Q: The target is a bacterial YCII-related domain-containing protein: MNDSLPFYLVLAMRTPDFQPEAGVAHQAFLQDLIEQGLLELTGPFTDGSGGAYILRTTDIETATKIAHNDPLHITGSSTLTVHEWRAHRPRAGE

The starting binder is a nanobody: QVQLVESGGGLVQPGGSLRLSCAASGFTFSDYIMTWVRQAPGKGPEWIATIIDGGRIYYADSTKGRFTISRDNAKNTLYLQMTSLKPEDTALYYCARVDSDEPRIRNFKYRGPGTQVTVSS

In silico complex, binder last:
Amino acid sequence: MNDSLPFYLVLAMRTPDFQPEAGVAHQAFLQDLIEQGLLELTGPFTDGSGGAYILRTTDIETATKIAHNDPLHITGSSTLTVHEWRAHRPRAGE
Amino acid sequence: QVQLVESGGGLVQPGGSLRLSCAASGFTFSDYIMTWVRQAPGKGPEWIATIIDGGRIYYADSTKGRFTISRDNAKNTLYLQMTSLKPEDTALYYCARVDSDEPRIRNFKYRGPGTQVTVSS
């Protein structure tokens, strides 16, 4: 796993043009990322408004290129935003 | 200027096959994600298939296994091979260039005028 790479948070918020078949294709896209070792975490929001996933890659430009190949983006089913995220897990005594 | 022109549509019987072509000009074809969309009478546009960077292809479930998208970058041409056609495939088929700043299928900046496919006995 690419432990030295930063996190890139992708938010995918549904648009009025959302097509369920793009969501199905999105799952194949996520599987491609898993096979490349690029996907840290993914999941839908429980209110149905969209979802998010976390990429492990080298820079924001690369993360954005990856996100723009997402069927949710390329069909306009969701609006994607990409954020470099310096995340850490809080520990007791911090 | 950017131009996309589809051809290859027509009348075909159920179970038949057609190959659609989309001739592109006015831009560097190999640099762009390309997609096929269809619109049946009285319905909104329906995404069919897209080729993304690196040649990876995604299909809508309704056409998966029956339709094949491909591109020939040397000829600036996008293709849709359709087989096992059904009456419900009757629609206007058009290609579009996907621009990342406006990827919504109702709002494509550049799409062709379409070619009609009619599947009927």

Where do they meet?

A: Mostly on target helices, between Pro20 and Asp32 and between His68 and Thr75, with loops adding Asp17, Gln19 and Gly76. All structures and binding effects here are computed, not measured. Numbering runs sequentially along each chain, with no antibody scheme. Each mutant changes the best nanobody so far, the baseline.

Q: Isoleucine 52 in CDR2 rests against target Asn69. Is changing it to threonine an improvement or a regression?

A: A predicted regression. No reliable binding pose emerges; the smaller, more polar side chain probably packs less well.

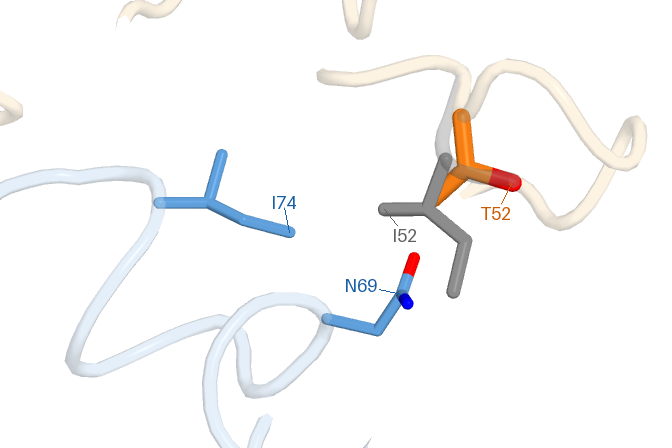
Isoleucine 52 to threonine beside target Asn69 and Ile74, with the old side chain gray, the new orange and target residues blue. Here and below, any dashes link polar atoms that lie close in one sampled model; a bond that most other predictions lack is treated as absent in the text.

Q: In CDR2, Asp53 touches target Asn69, and Arg56 forms a salt bridge with target Asp32. Is binding better or worse with aspartate 53 to phenylalanine plus arginine 56 to lysine?

A: Worse, as modelled, with the contacts uncertain. Lysine keeps the charge but reaches less far, while phenylalanine adds bulk and removes a charge. Either could be responsible.

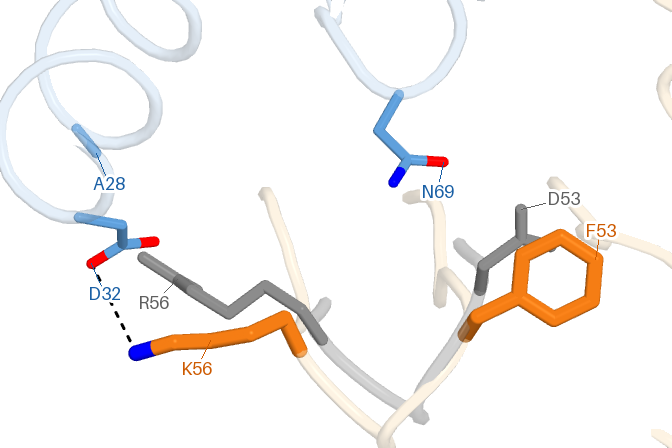
Aspartate 53 to phenylalanine and arginine 56 to lysine, with target Ala28, Asp32 and Asn69.

Q: Ile52 meets target Asn69, and Ile105 in CDR3 meets target Thr75. Is isoleucine 52 to threonine plus isoleucine 105 to leucine a gain, a loss or neutral?

A: Neutral in the prediction, so the baseline stays. Leu105 keeps the Thr75 contact, Thr52 only grazes the target, and hydrogen bonds to target Asp32 and His68 disappear. Leucine seems to offset the threonine's cost, though the contacts don't show how.

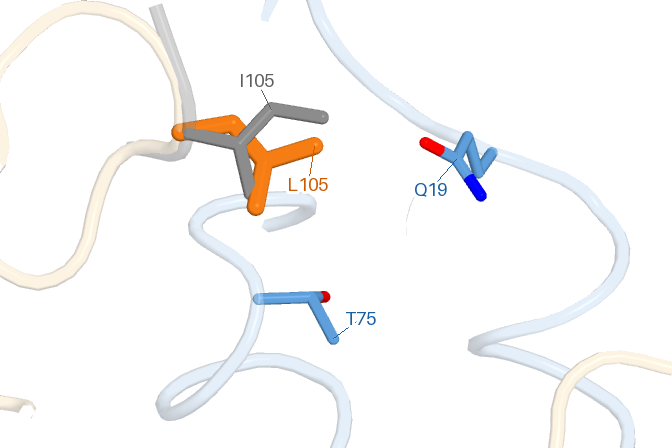
Isoleucine 105 to leucine, with target Gln19 and Thr75.

Q: Tyr58 in CDR2 lies against target Ala25, Ala28, Phe29 and Pro71 and hydrogen-bonds to Asp32; its neighbor Tyr59 just brushes Ala25. Do tyrosine 58 to arginine and tyrosine 59 to valine improve binding?

A: They bring a large predicted regression and no dependable pose. Losing an aromatic ring from that nonpolar patch is a likely cause, though valine may contribute.

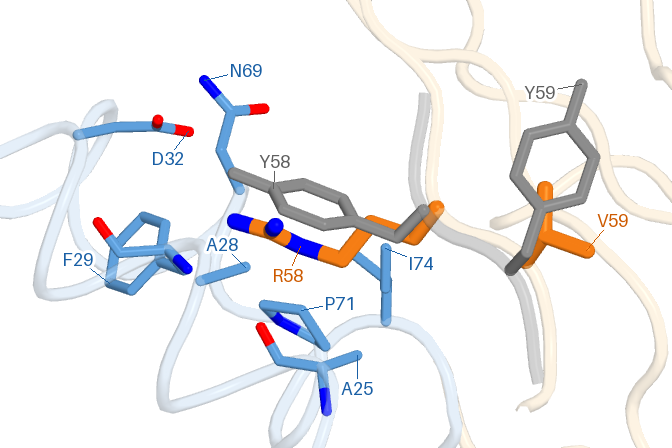
Tyrosine 58 to arginine and tyrosine 59 to valine, overlaid on the earlier pose, with target Ala25, Phe29, Asp32 and Pro71.

Q: What about isoleucine 52 to glutamine with arginine 56 to glutamine, at the contacts with target Asn69 and Asp32?

A: Expected binding is worse, and the placement is unclear. Glutamine is more polar than isoleucine and cannot form a salt bridge, so both changes may hurt.

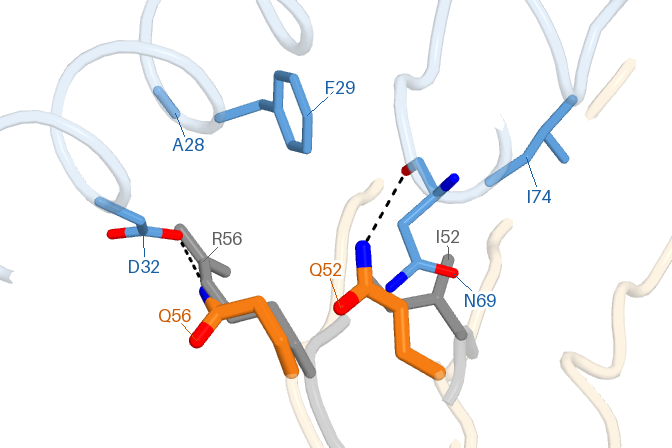
Isoleucine 52 and arginine 56 to glutamine, with target Asp32, Asn69 and Ile74.

Q: Thr50 in CDR2 sits against target Ile74. How would you label threonine 50 to aspartate?

A: A computed loss, with no settled pose. Burying a charge beside that hydrophobic side chain is probably costly.

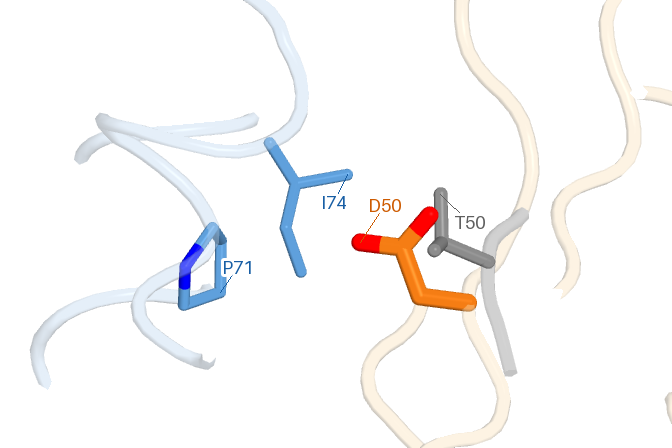
Threonine 50 to aspartate, with target Pro71 and Ile74.

Q: Back at the contact with target Asn69, is isoleucine 52 to phenylalanine an improvement or a regression?

A: A modelled regression. The new contacts are unresolved, but hydrophobicity alone seems insufficient; the ring may be too bulky.

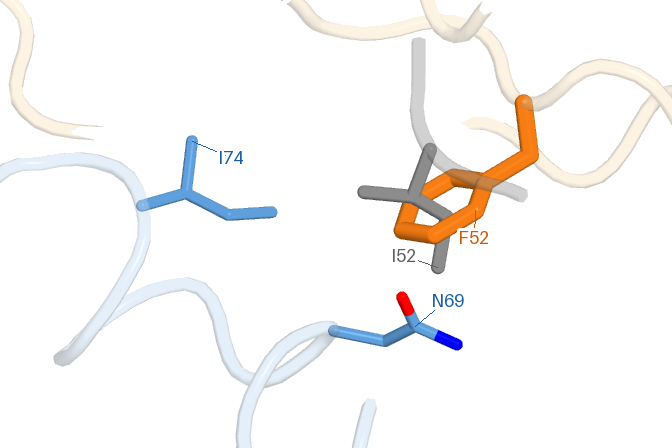
Isoleucine 52 to phenylalanine, with target Asn69 and Ile74.

Q: Asp53 also leans on target Asn69. Does aspartate 53 to alanine leave binding better or worse?

A: Worse, by prediction, with no clear pose. Alanine may give up that contact, or aspartate may help shape the loop.

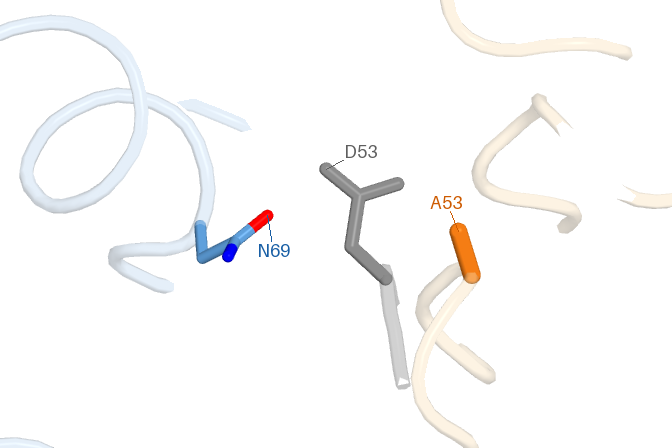
Aspartate 53 to alanine, with target Asn69.

Q: Take threonine 50 to serine and arginine 56 to tryptophan, where the old residues meet target Ile74 and Asp32. Gain, loss or neutral?

A: A predicted loss, and the arrangement is uncertain. Serine lacks threonine's methyl group and tryptophan lacks arginine's charge; either could matter.

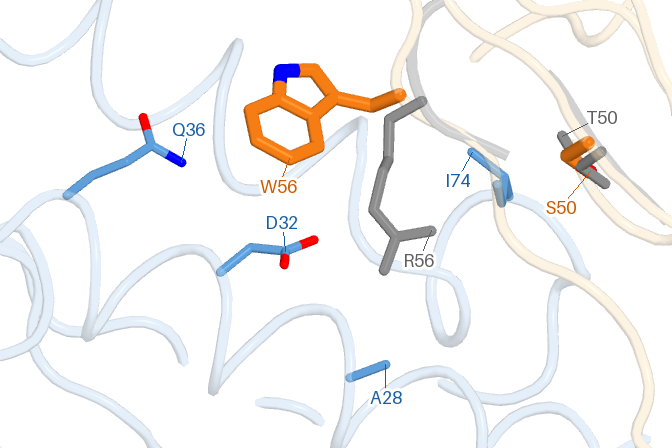
Threonine 50 to serine and arginine 56 to tryptophan, with target Asp32, Gln36 and Ile74.

Q: Tyr58 covers the target patch around Phe29 and bonds to Asp32. How does tyrosine 58 to lysine fare alone?

A: It is a large computed regression, leaving no trustworthy pose. A positive charge, even near Asp32, apparently cannot replace the ring's broad packing and its hydroxyl.

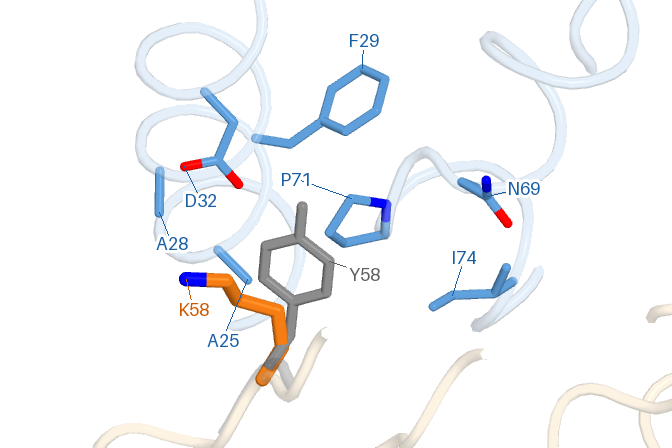
Tyrosine 58 to lysine, overlaid on the earlier pose, with target Phe29, Asp32 and Pro71.

Q: And threonine 50 to arginine, at the contact with target Ile74, plus tyrosine 58 to leucine on that same patch?

A: Predicted binding is worse, with no firm contacts to inspect. Arginine may crowd Ile74, while leucine stays nonpolar but cannot hydrogen-bond to Asp32.

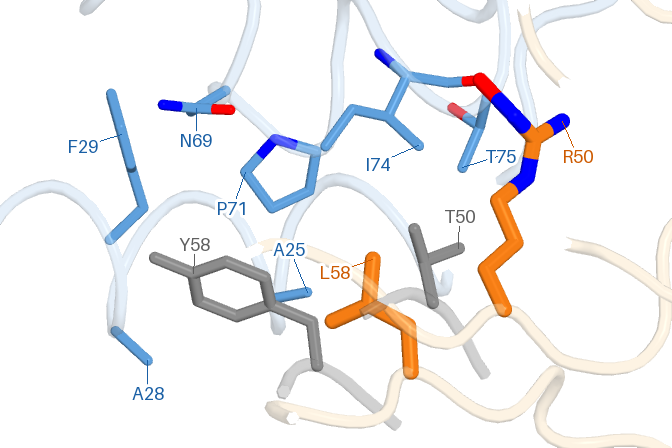
Threonine 50 to arginine and tyrosine 58 to leucine, with target Phe29, Pro71 and Ile74.

Q: Ile52 and Ile105 touch target Asn69 and Thr75, respectively. What label fits isoleucine 52 to leucine with isoleucine 105 to valine?

A: A modelled gain, and both changes enter the baseline. Leu52 still meets Asn69, while Val105 keeps its Thr75 packing and adds a backbone-to-backbone hydrogen bond there. Tyr58 loses contact with target Ala25, and the binder's Pro103 with target Gly76. Smaller valine may let the backbones approach, but neither change can be credited alone.

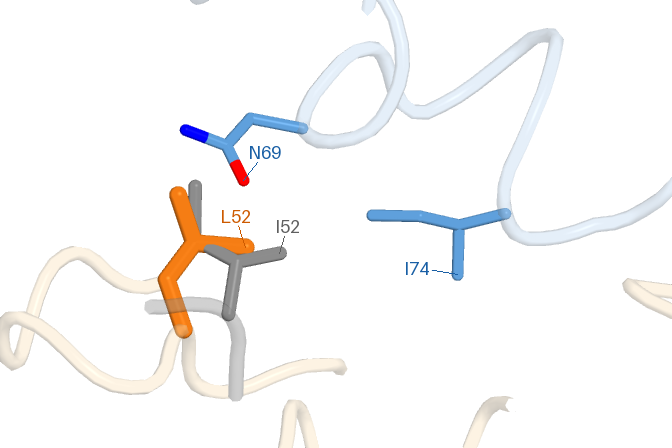
Isoleucine 52 to leucine, with target Asn69 and Ile74.

Q: Ile33 in CDR1 touches target Ile74, and Tyr58 still meets target Ala28, Phe29, Asp32 and Pro71. Is isoleucine 33 to tyrosine with tyrosine 58 to valine an improvement or a regression?

A: A large predicted regression, without a reliable pose. Valine is probably too short to cover the patch, and Tyr33 may add crowding.

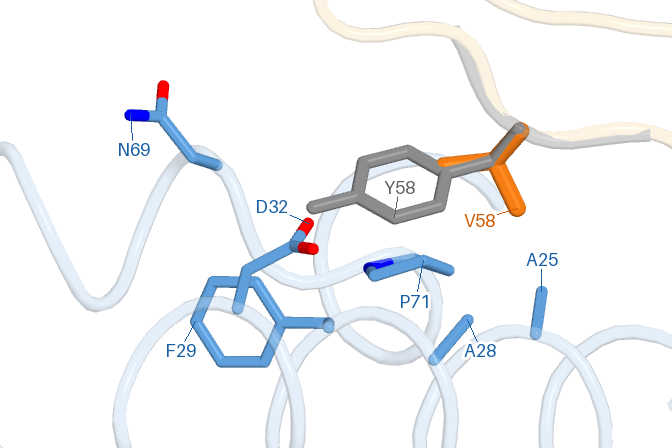
Tyrosine 58 to valine, overlaid on the earlier pose, with target Ala28, Phe29, Asp32 and Pro71.

Q: Ile57 in CDR2 has no lasting target contact. Is isoleucine 57 to proline better or worse?

A: Better, as computed, so it joins the baseline. Pro57 makes no consistent contact either, but the binder's Asp61 gains packing against target Glu21. Proline may stiffen the backbone favorably, though the contacts cannot establish that.

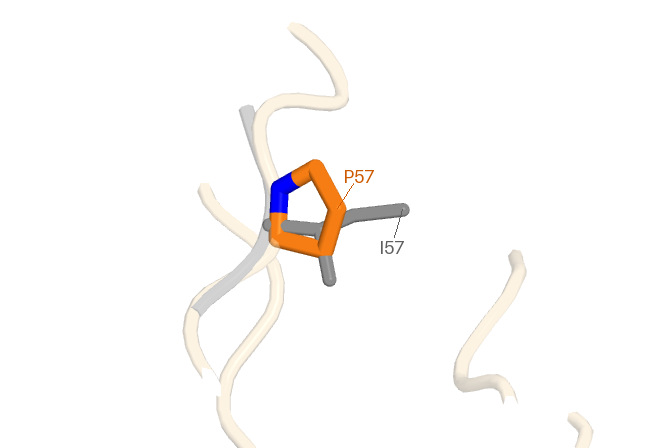
Isoleucine 57 to proline, with no target residue close enough to draw.

Q: Ser100 in CDR3 now makes a backbone hydrogen bond to target His73. Is serine 100 to methionine a gain, a loss or neutral?

A: A large predicted loss, with the pose in doubt. The loop may need a small or polar residue here.

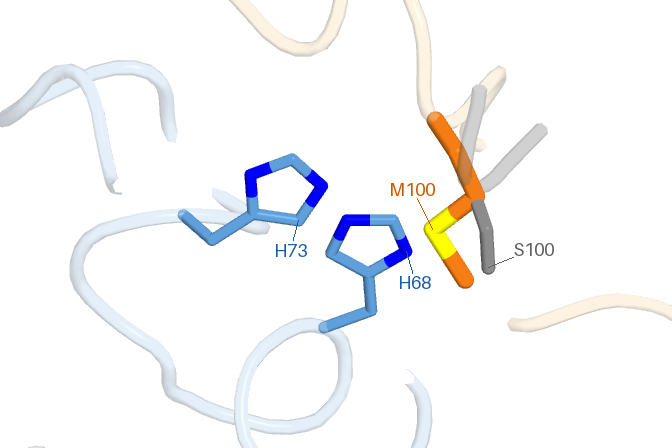
Serine 100 to methionine, with target His68 and His73.

Q: Arg104 in CDR3 only skims target Ile74 and Gly76. Is arginine 104 to glycine an improvement or a regression?

A: A modelled improvement, and it is kept. Gly104 forms a backbone-to-backbone hydrogen bond with Ile74. In the framework, Asp61 gains such a bond with target Glu21, and Trp47 reaches target Ala22. Glycine's flexibility and lack of bulk probably let CDR3 settle closer.

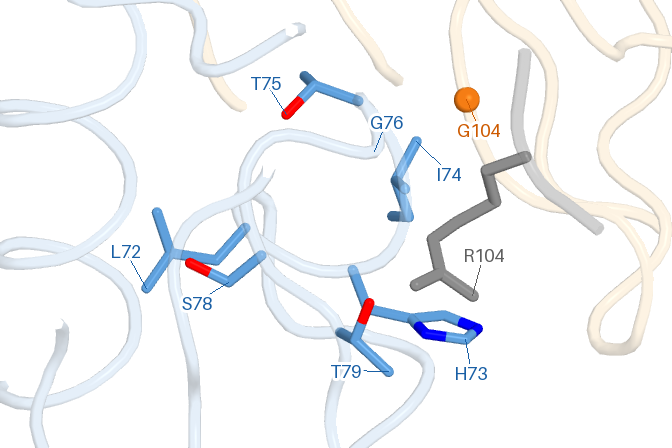
Arginine 104 to glycine, with target His73, Ile74, Thr75 and Gly76.

Q: Which design comes out best overall?

A: The one carrying Leu52, Pro57, Gly104 and Val105, which has a confidently modelled interface and is predicted to bind far better than the start: QVQLVESGGGLVQPGGSLRLSCAASGFTFSDYIMTWVRQAPGKGPEWIATILDGGRPYYADSTKGRFTISRDNAKNTLYLQMTSLKPEDTALYYCARVDSDEPGVRNFKYRGPGTQVTVSS

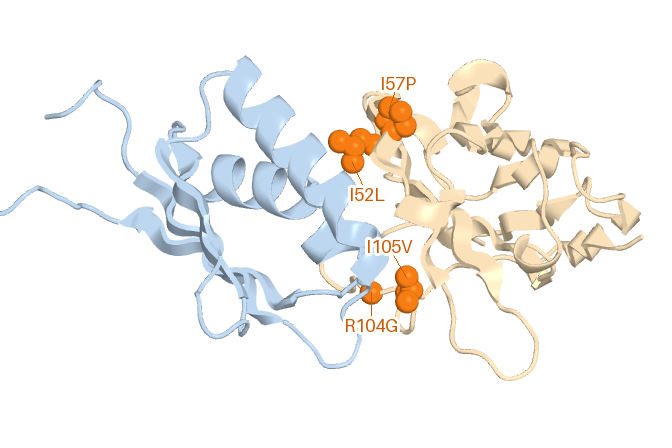
The final complex, target pale blue and binder pale orange, with side chains that differ from the start as orange spheres.

Q: What does this target want from a binder?

A: The predictions favor Tyr58, with its ring on the target's Ala25, Ala28, Phe29 and Pro71 and its hydroxyl at Asp32. They favor modest side chains around target Ile74, supplied by Ile33, Thr50, Val98 and Pro103, and a medium aliphatic residue at 52 facing target Asn69, with Asp53 retained and proline at 57. The binder's Arg56 and Arg106 pair with target Asp32 and Asp17, while framework Trp47, Asp61 and Ser62 engage the target helix around Glu21.

In CDR3, they favor compact Ser100, Gly104 and Val105, whose backbones hydrogen-bond to target His73 through Thr75. They disfavor replacing Tyr58, a charge at 50, an aromatic ring at 52 and methionine at 100. Polar residues at 52 also look unhelpful, as does replacing Arg56, though the case for that arginine rests on paired changes.